# Antibody Fv variants against a single-stranded DNA-binding protein

The antibody covers a mixed surface on its target, a single-stranded DNA-binding protein. A strand, a loop and a helix form a hydrophobic patch with polar and charged edges, and a helical stretch near the C-terminus lies alongside it.

Target sequence: MITLKGTVSHLKVLKLSNSPLVYFQLDNQHCLIAKHSLNFLADVENGMQVIVGGQFNSRNQFVAAKYAVLGKTRIMIDMENFQQSHSIS

Starting Fv: VH: EVQLVQSGAEVKKPGESLKISCKGSGYDFTRSLAGWVRQMPGKGLEWMGDIFPFKSITTYSEKFKVQVTISADKSISTAYLQWSSLKASDTAMYYCARRLFSEFDDGEVGYEYWGQGTLVTVSS VL: DIVMTQTPLSLSVTPGQPASISCRSSQSLLDSDDDNLLHWYLQKPGQSPQLLIYKASNRASGVPDRFSGSGSGTDFTLKISRVEAEDVGVYYCSQDLETPLTFGQGTKVEIK

Predicted starting complex, target first:
Amino acid sequence: MITLKGTVSHLKVLKLSNSPLVYFQLDNQHCLIAKHSLNFLADVENGMQVIVGGQFNSRNQFVAAKYAVLGKTRIMIDMENFQQSHSIS
Amino acid sequence: EVQLVQSGAEVKKPGESLKISCKGSGYDFTRSLAGWVRQMPGKGLEWMGDIFPFKSITTYSEKFKVQVTISADKSISTAYLQWSSLKASDTAMYYCARRLFSEFDDGEVGYEYWGQGTLVTVSS
Amino acid sequence: DIVMTQTPLSLSVTPGQPASISCRSSQSLLDSDDDNLLHWYLQKPGQSPQLLIYKASNRASGVPDRFSGSGSGTDFTLKISRVEAEDVGVYYCSQDLETPLTFGQGTKVEIK
Repeated sequence: MITLKGTVSHLKVLKLSNSPLVYFQLDNQHCLIAKHSLNFLADVENGMQVIVGGQFNSRNQFVAAKYAVLGKTRIMIDMENFQQSHSIS
Repeated sequence: EVQLVQSGAEVKKPGESLKISCKGSGYDFTRSLAGWVRQMPGKGLEWMGDIFPFKSITTYSEKFKVQVTISADKSISTAYLQWSSLKASDTAMYYCARRLFSEFDDGEVGYEYWGQGTLVTVSS
Repeated sequence: DIVMTQTPLSLSVTPGQPASISCRSSQSLLDSDDDNLLHWYLQKPGQSPQLLIYKASNRASGVPDRFSGSGSGTDFTLKISRVEAEDVGVYYCSQDLETPLTFGQGTKVEIK
């Protein structure tokens, strides 16, 4: 398993489902994530720094199997997600 | 208990706007996909689109993409289907539905829970 | 778009007899994990649809074991081993492989 670190940009949902196929760039590296990807969509936005674990496919895209948002603990991510889920509008 | 409760039947005229609702309870609404399905009188089922409410990420059938807006208000666990200008051909039953979640299968498992339907009648 | 074709479109069954409904897709419904993304729904008269079978062969929660699904690729079958009065309604197959999600035309099942 290879790890990459960088800043997320060009986040795009290619197929919405219970395990969505998600495209993003990590600096200039083209990446895909389909494992844990509904959580990835909830946790990650453009401009965040992340570390991803995975491998390259035959098209030189990095296929991520796991991720972590840098500079944030799981508790901090959960608190931010709780606030978004219960916002008053 | 998982429930999807839709807003009541509507009688409208062509050109009017309409927003119908679907309130989910008994599950994590914001992190579950919600879909809308149309059934014209005496006809089969047509998929309209899905929404991921947490980020308001939508996908539409191209047939409906220009005609309707799918949205959600996660603070009240409610999905919406909205028309800016109704047509007589919009007369149909509209169902909301929640996709089945399977912790043991990664993949698509269909719509396990359905709302009761909202009948929309558009006539001049 | 993936076209879903059901046969027959109408079926009249004597209570206690078996019933079989065919669903054919215009292309394979196998995904990259070799799962068949084909689901079956029943819409009883005056009711919302309900899920019967997911991924071709898995019964949804609360569905009696007289319902079974089979098939792979492009050809799928729903079988009811002994039809009961409560099984009356319209049966739909649906594919979940590609957007737009599509349904078959429906098979109306009636009691003779």

All structures and outcomes described here are computed, and none is an experimental measurement. Residues are numbered sequentially along each chain, without an antibody numbering scheme. Each design is compared with its parent sequence, the best design up to that point.

## Heavy-chain K55R

For heavy-chain K55R, the prediction is that binding is down. In CDR-H2, K55 hydrogen-bonds to the backbone of target L41 and V44 and rests against target A42. The arginine variant has no reliable pose. Because the charge is retained, the site may depend on the reach and compact tip of lysine.

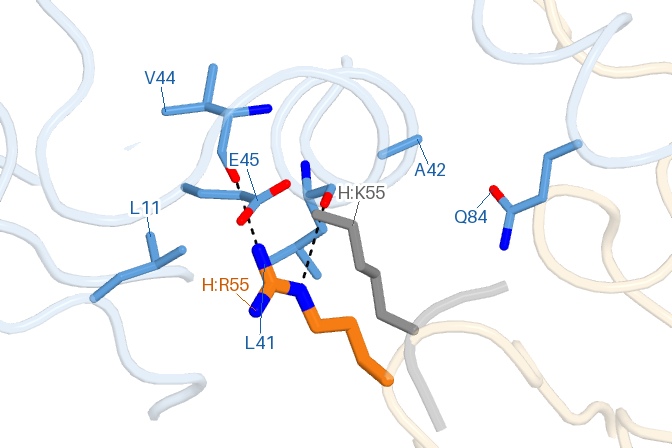
Heavy-chain K55R is shown near target L41, A42 and V44, with the old side chain gray, the new one orange and target residues blue. Dashes in these pictures mark polar contacts in a single prediction; a bond that most other predictions lack is treated as absent in the text.

## Heavy-chain R31V + F54A + light-chain L97F

With heavy-chain R31V + F54A and light-chain L97F, the antibody likely ranks below the parent sequence as a binder. Valine cannot replace the salt bridge from R31 in CDR-H1 to target D43, and alanine lacks the ring that F54 in CDR-H2 sets against target A42 and N81. Light-chain L97 uses its backbone to bond to target K15. The variant cannot be placed with confidence, and the three effects are inseparable.

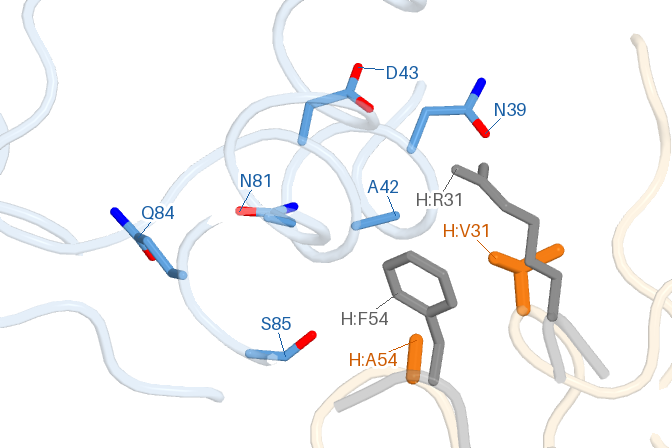
Heavy-chain R31V + F54A appears with target A42, D43 and N81.

## Heavy-chain R31L + R99Y

As far as predicted binding goes, heavy-chain R31L + R99Y is detrimental. Leucine has no charge to pair with target D43, while tyrosine replaces a CDR-H3 arginine that only grazes target N18. Loss of the salt bridge is a plausible cause, although no dependable pose is available to check it.

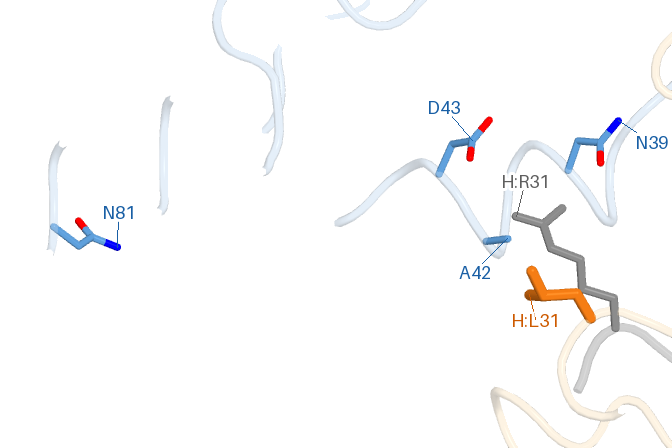
Heavy-chain R31L is drawn beside target N39, A42 and D43.

## Heavy-chain K55P

Heavy-chain K55P is predicted to weaken binding to the target. Proline has no donor for the backbone of target L41 and V44, and the modelled complex is uncertain. Together with the arginine result, this suggests a specific fit for lysine. The starting Fv remains the parent sequence.

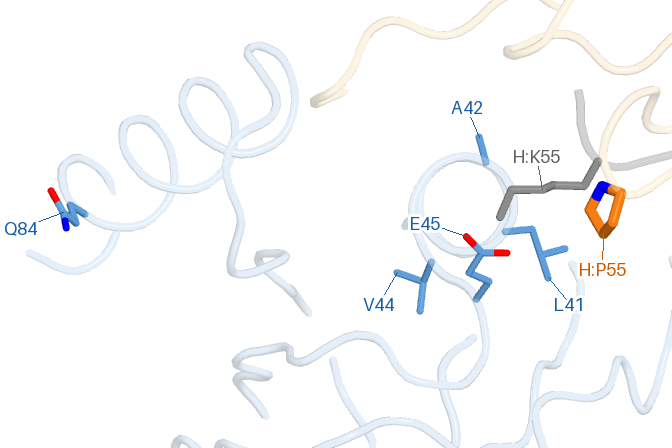
Heavy-chain K55P is shown with target L41, A42 and V44.

## Heavy-chain I57P

Introduced into CDR-H2, heavy-chain I57P improves the predicted affinity. Isoleucine lies against target V13 and L41, whereas proline keeps only V13, and the antibody shifts on the surface. Heavy-chain R31 now meets target A42, and heavy-chain F101 meets target N39 and A42. In exchange, heavy-chain L33, F52 and F54 lose contact with target S17, L38 and A42, respectively.

Since proline itself touches less, the benefit probably comes from loop shape or the new seating. I57P is carried forward.

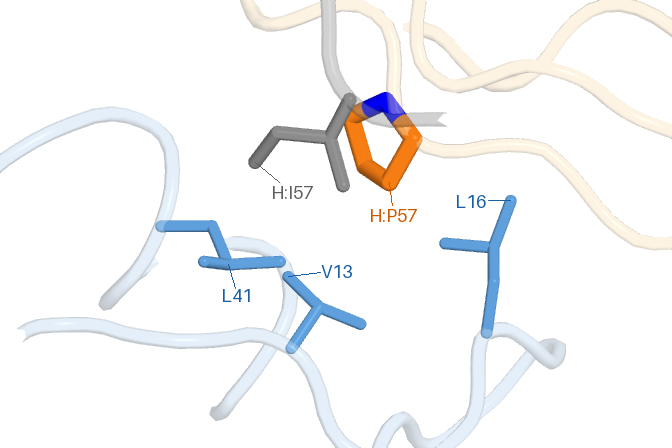
Heavy-chain I57P appears beside target V13, L16 and L41.

## Heavy-chain R99Y + D106E + light-chain S32D

Engineered into the parent sequence, heavy-chain R99Y + D106E with light-chain S32D greatly loosens modelled binding. In CDR-H3 of the parent, R99 leans on target N18, and D106 hydrogen-bonds to target H36 and N39. Light-chain S32 has no stable contact. The longer glutamate may misplace the acidic group, but no reliable pose emerges and the other substitutions could contribute.

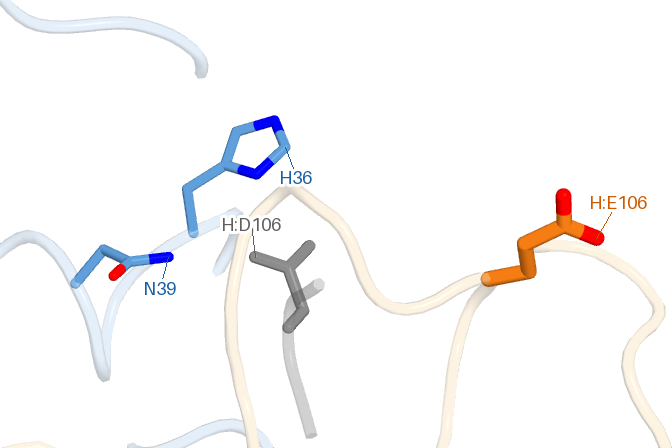
Heavy-chain D106E is overlaid on the parent pose near target H36 and N39.

## Heavy-chain F101Y + G107L

The computed call for heavy-chain F101Y + G107L is that binding is sharply down. F101 in CDR-H3 lies along the target helix at L38, N39 and A42, while G107 just brushes target N18. The new contacts cannot be assigned. An added hydroxyl could crowd the helix, or leucine could disturb a loop shape that glycine permits.

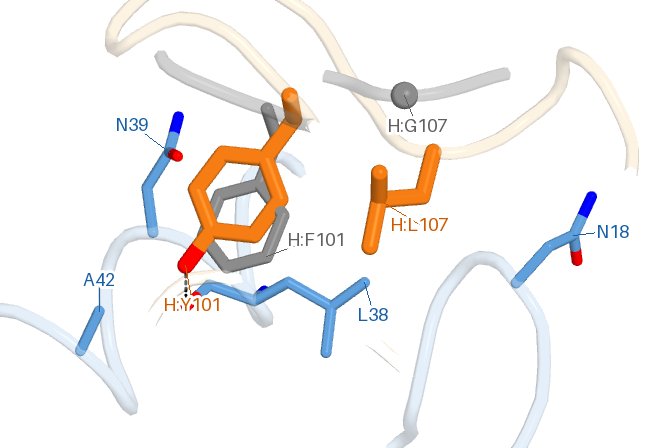
Heavy-chain F101Y + G107L is drawn with target N18, L38, N39 and A42.

## Heavy-chain L33Y + K55W

With heavy-chain L33Y + K55W, the antibody is expected to rank far below the parent sequence as a binder. L33 in CDR-H1 contacts target L16, and K55 bonds to the backbone of target L41 and V44. Both become bulky aromatics, and the pose is unresolved. Crowding and loss of the lysine amine are both reasonable explanations.

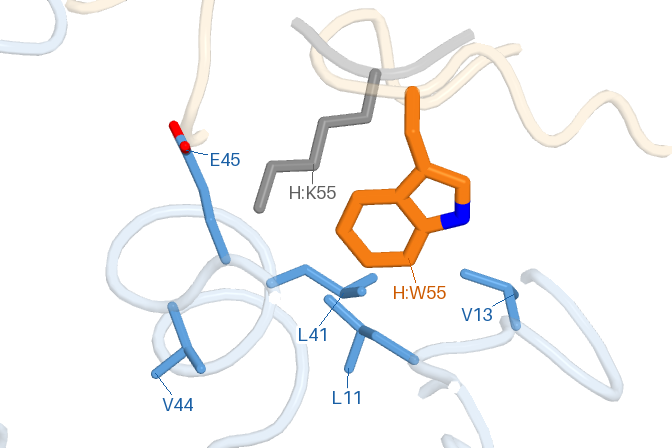
Heavy-chain K55W is superimposed on the parent pose beside target L11, L41 and V44.

## Heavy-chain I51L + F101S + E108H

For predicted binding, heavy-chain I51L + F101S + E108H is strongly detrimental. In the parent, I51 and E108 make only marginal contact with target L16 and N18, respectively, whereas F101 covers target L38, N39 and A42. Replacing that ring with a small polar group is the likeliest cause, though it is not isolated and the variant has no trustworthy pose.

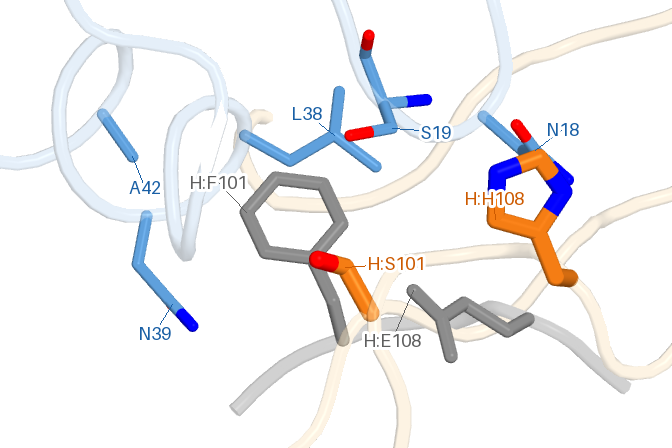
Heavy-chain F101S + E108H is laid onto the parent pose with target N18, L38, N39 and A42.

## Heavy-chain E103A + light-chain L101Y

Heavy-chain E103A with light-chain L101Y strengthens predicted binding. In CDR-L3, L101 has no lasting contact, but tyrosine reaches the backbone of target N18 with a hydrogen bond. Heavy-chain position 103 skims target N39 and R74 both before and after, and heavy-chain F54 regains target A42.

The new hydrogen bond is an attractive explanation, although removing the glutamate may also help. Both substitutions enter the parent sequence.

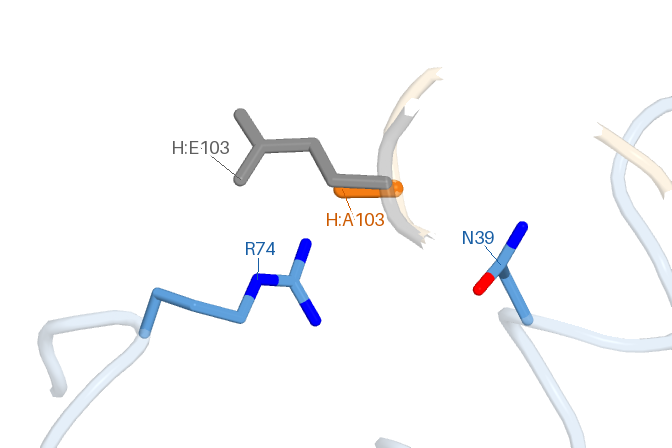
Heavy-chain E103A is shown near target N39 and R74.

## Heavy-chain F29L + R99H + E108S

Introducing heavy-chain F29L + R99H + E108S gives an improved computed affinity. Where E108 only grazes target N18 and S19, the shorter serine fits against N18 and hydrogen-bonds to it. H99 lightly touches target N18 and L38, and L29 in CDR-H1 just reaches target S85.

Nearby, the heavy-chain A103 backbone bonds to target N39, heavy-chain D106 settles against the same residue, and light-chain Y101 closes on target N18. Heavy-chain F52 loses target A42, and light-chain D96 loses its backbone bond to target N18. A better fit around these asparagines may explain the gain. All three substitutions are kept.

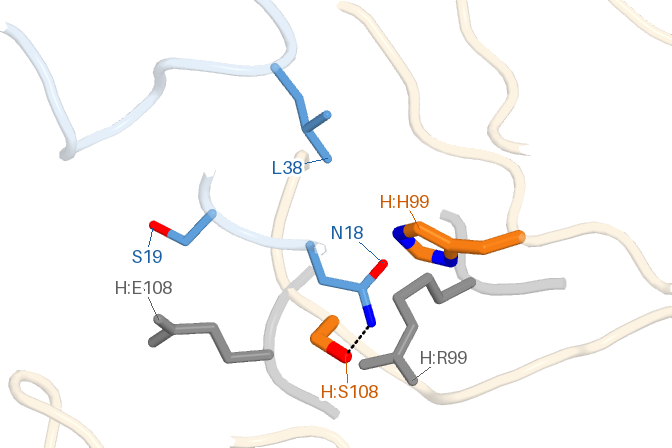
Heavy-chain R99H + E108S appears with target N18, S19 and L38.

## Heavy-chain F52Y + H99R

Built into the parent sequence, heavy-chain F52Y + H99R tightens modelled binding. The restored arginine lies against target N18 and hydrogen-bonds to it, where histidine hardly touches. Y52 in CDR-H2 covers target L16 and L41 just as phenylalanine does.

Contacts around target N18 rearrange: light-chain D96 recovers its backbone bond, heavy-chain S108 loses its hydrogen bond, and heavy-chain L33 and light-chain Y101 no longer pack there. The contacts point toward arginine as the contributor without establishing it. Both substitutions are carried forward.

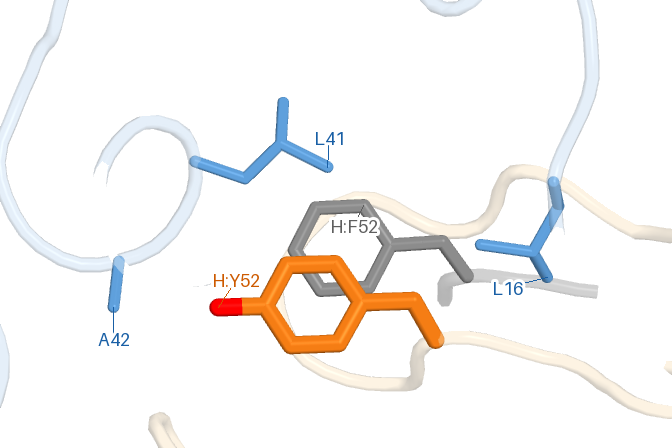
Heavy-chain F52Y is drawn beside target L16, L41 and A42.

## Heavy-chain Y52F + F54A + A103D

For heavy-chain Y52F + F54A + A103D, predicted binding is down. F52 retains target L16 and L41 and adds A42, which heavy-chain F101 also gains. However, A54 gives up the ring's contacts with target N81, Q84 and S85. D103 still touches target R74, but it loses the backbone bond to target N39 and brings its negative charge near target D78. Lost packing and repulsion could each outweigh the gains.

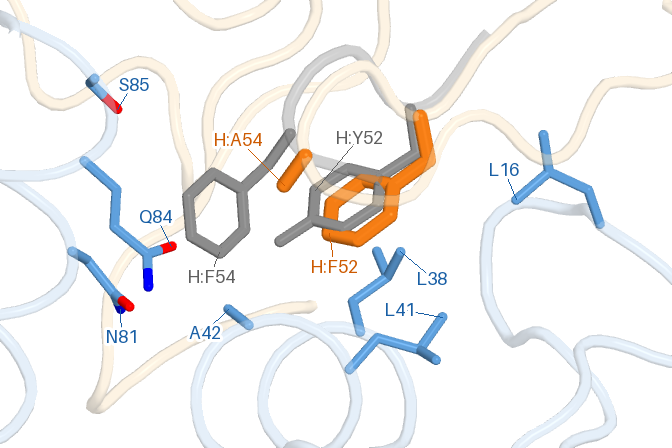
Heavy-chain Y52F + F54A is shown with target L16, L41, N81, Q84 and S85.

## Heavy-chain R31I + Y52N + light-chain Y101T

With heavy-chain R31I + Y52N and light-chain Y101T, the antibody is predicted to rank far below the parent sequence. Isoleucine cannot reproduce the salt bridge to target D43 or the hydrogen bond to target N39. Asparagine is a poor chemical match for target L16 and L41, and threonine is probably too short to bond to target N18. Without a credible pose, their shares of the loss are unknown.

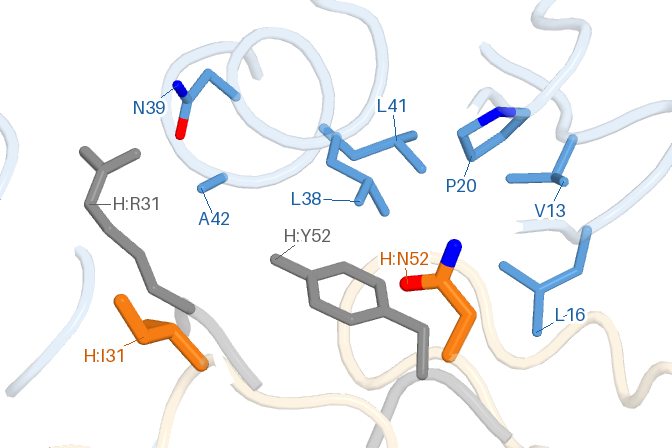
Heavy-chain R31I + Y52N is overlaid on the parent pose near target L16, N39, L41 and A42.

## Heavy-chain P57L + light-chain T99S

In terms of computed binding, heavy-chain P57L with light-chain T99S is highly detrimental. Leucine keeps target V13 and adds L16, yet heavy-chain L33 loses target L38, and heavy-chain Y52 and K55 stop packing against target L41. In CDR-L3, T99 brushes target K15, L16 and S17, while serine brushes only K15. As with isoleucine, a larger residue at heavy-chain position 57 may seat its neighbors less well than proline does.

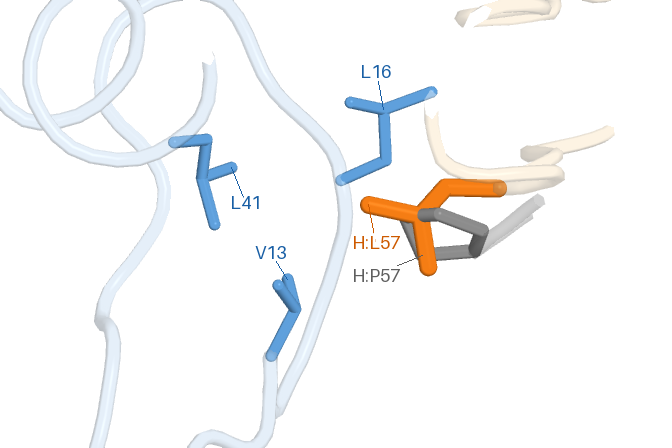
Heavy-chain P57L appears with target V13, L16 and L41.

## Heavy-chain F54A + light-chain Y101L

Heavy-chain F54A with light-chain Y101L greatly weakens predicted binding. Neither replacement holds a stable contact, so the packing against target N81, Q84 and S85 disappears along with the tyrosine's hydrogen bonds to target N18. Heavy-chain R99 and S108 also lose packing against target N18, as does heavy-chain D106 against target N39. The damage appears to spread beyond the substituted sites.

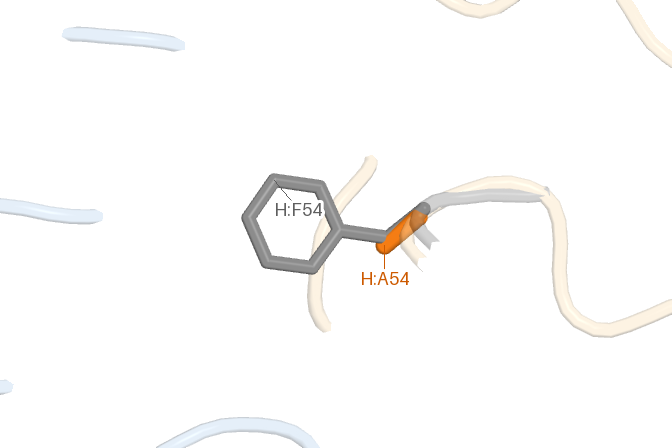
Heavy-chain F54A is shown with the parent laid onto the new pose and no target residue close enough to draw.

## Heavy-chain Y52F + F54A + light-chain Y101L

Introduced together, heavy-chain Y52F + F54A and light-chain Y101L compromise the expected affinity. Alanine and leucine again disengage, and heavy-chain R99 loses its packing against target N18. Heavy-chain F52 adds target A42 to L16 and L41, while heavy-chain K55 gains target L11. The penalty is milder than in the preceding design, which differs only at heavy-chain position 52, so the hydroxyl there seems dispensable in this background.

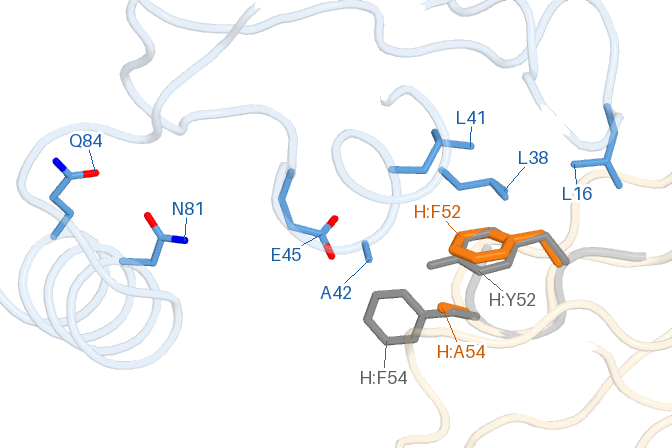
Heavy-chain Y52F + F54A is drawn with target L16, L41, A42 and N81.

## The highest-ranked design

The best design carries heavy-chain F29L + F52Y + I57P + E103A + E108S and light-chain L101Y, with heavy-chain position 99 back at arginine. Its predicted binding ranks far above that of the starting Fv.

Final Fv: VH: EVQLVQSGAEVKKPGESLKISCKGSGYDLTRSLAGWVRQMPGKGLEWMGDIYPFKSPTTYSEKFKVQVTISADKSISTAYLQWSSLKASDTAMYYCARRLFSAFDDGSVGYEYWGQGTLVTVSS VL: DIVMTQTPLSLSVTPGQPASISCRSSQSLLDSDDDNLLHWYLQKPGQSPQLLIYKASNRASGVPDRFSGSGSGTDFTLKISRVEAEDVGVYYCSQDLETPYTFGQGTKVEIK

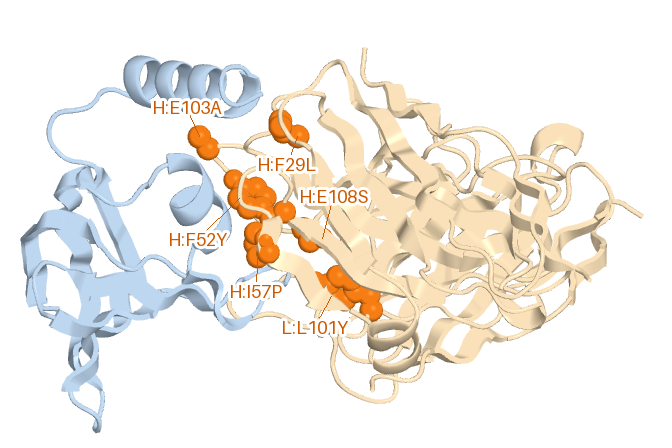
The final complex shows the target in pale blue, the antibody in pale orange and side chains that differ from the start as orange spheres.

## What the target favors in a binder

The predictions favor nonpolar cover for target V13, L16, L38 and L41. On the heavy chain, this comes from L33, an aromatic ring at 52, F101 and P57, the only beneficial substitution tested alone. Heavy-chain F54 extends the cover to target N81, Q84 and S85.

At the edges, they favor well-placed polar groups: heavy-chain R31 for target D43, heavy-chain K55 for the backbone of target L41 and V44, and heavy-chain D106 for target H36 and N39. Target N18 is enclosed by heavy-chain R99 and S108 and light-chain D96 and Y101. A small neutral residue appears to suit heavy-chain position 103, near target D78.

The clearest change to avoid is replacing heavy-chain K55, even with arginine. Combined substitutions also argue, less directly, against removing the charge of heavy-chain R31, stripping the interface rings, or adding bulk at heavy-chain positions 33, 57, 101, 106 and 107.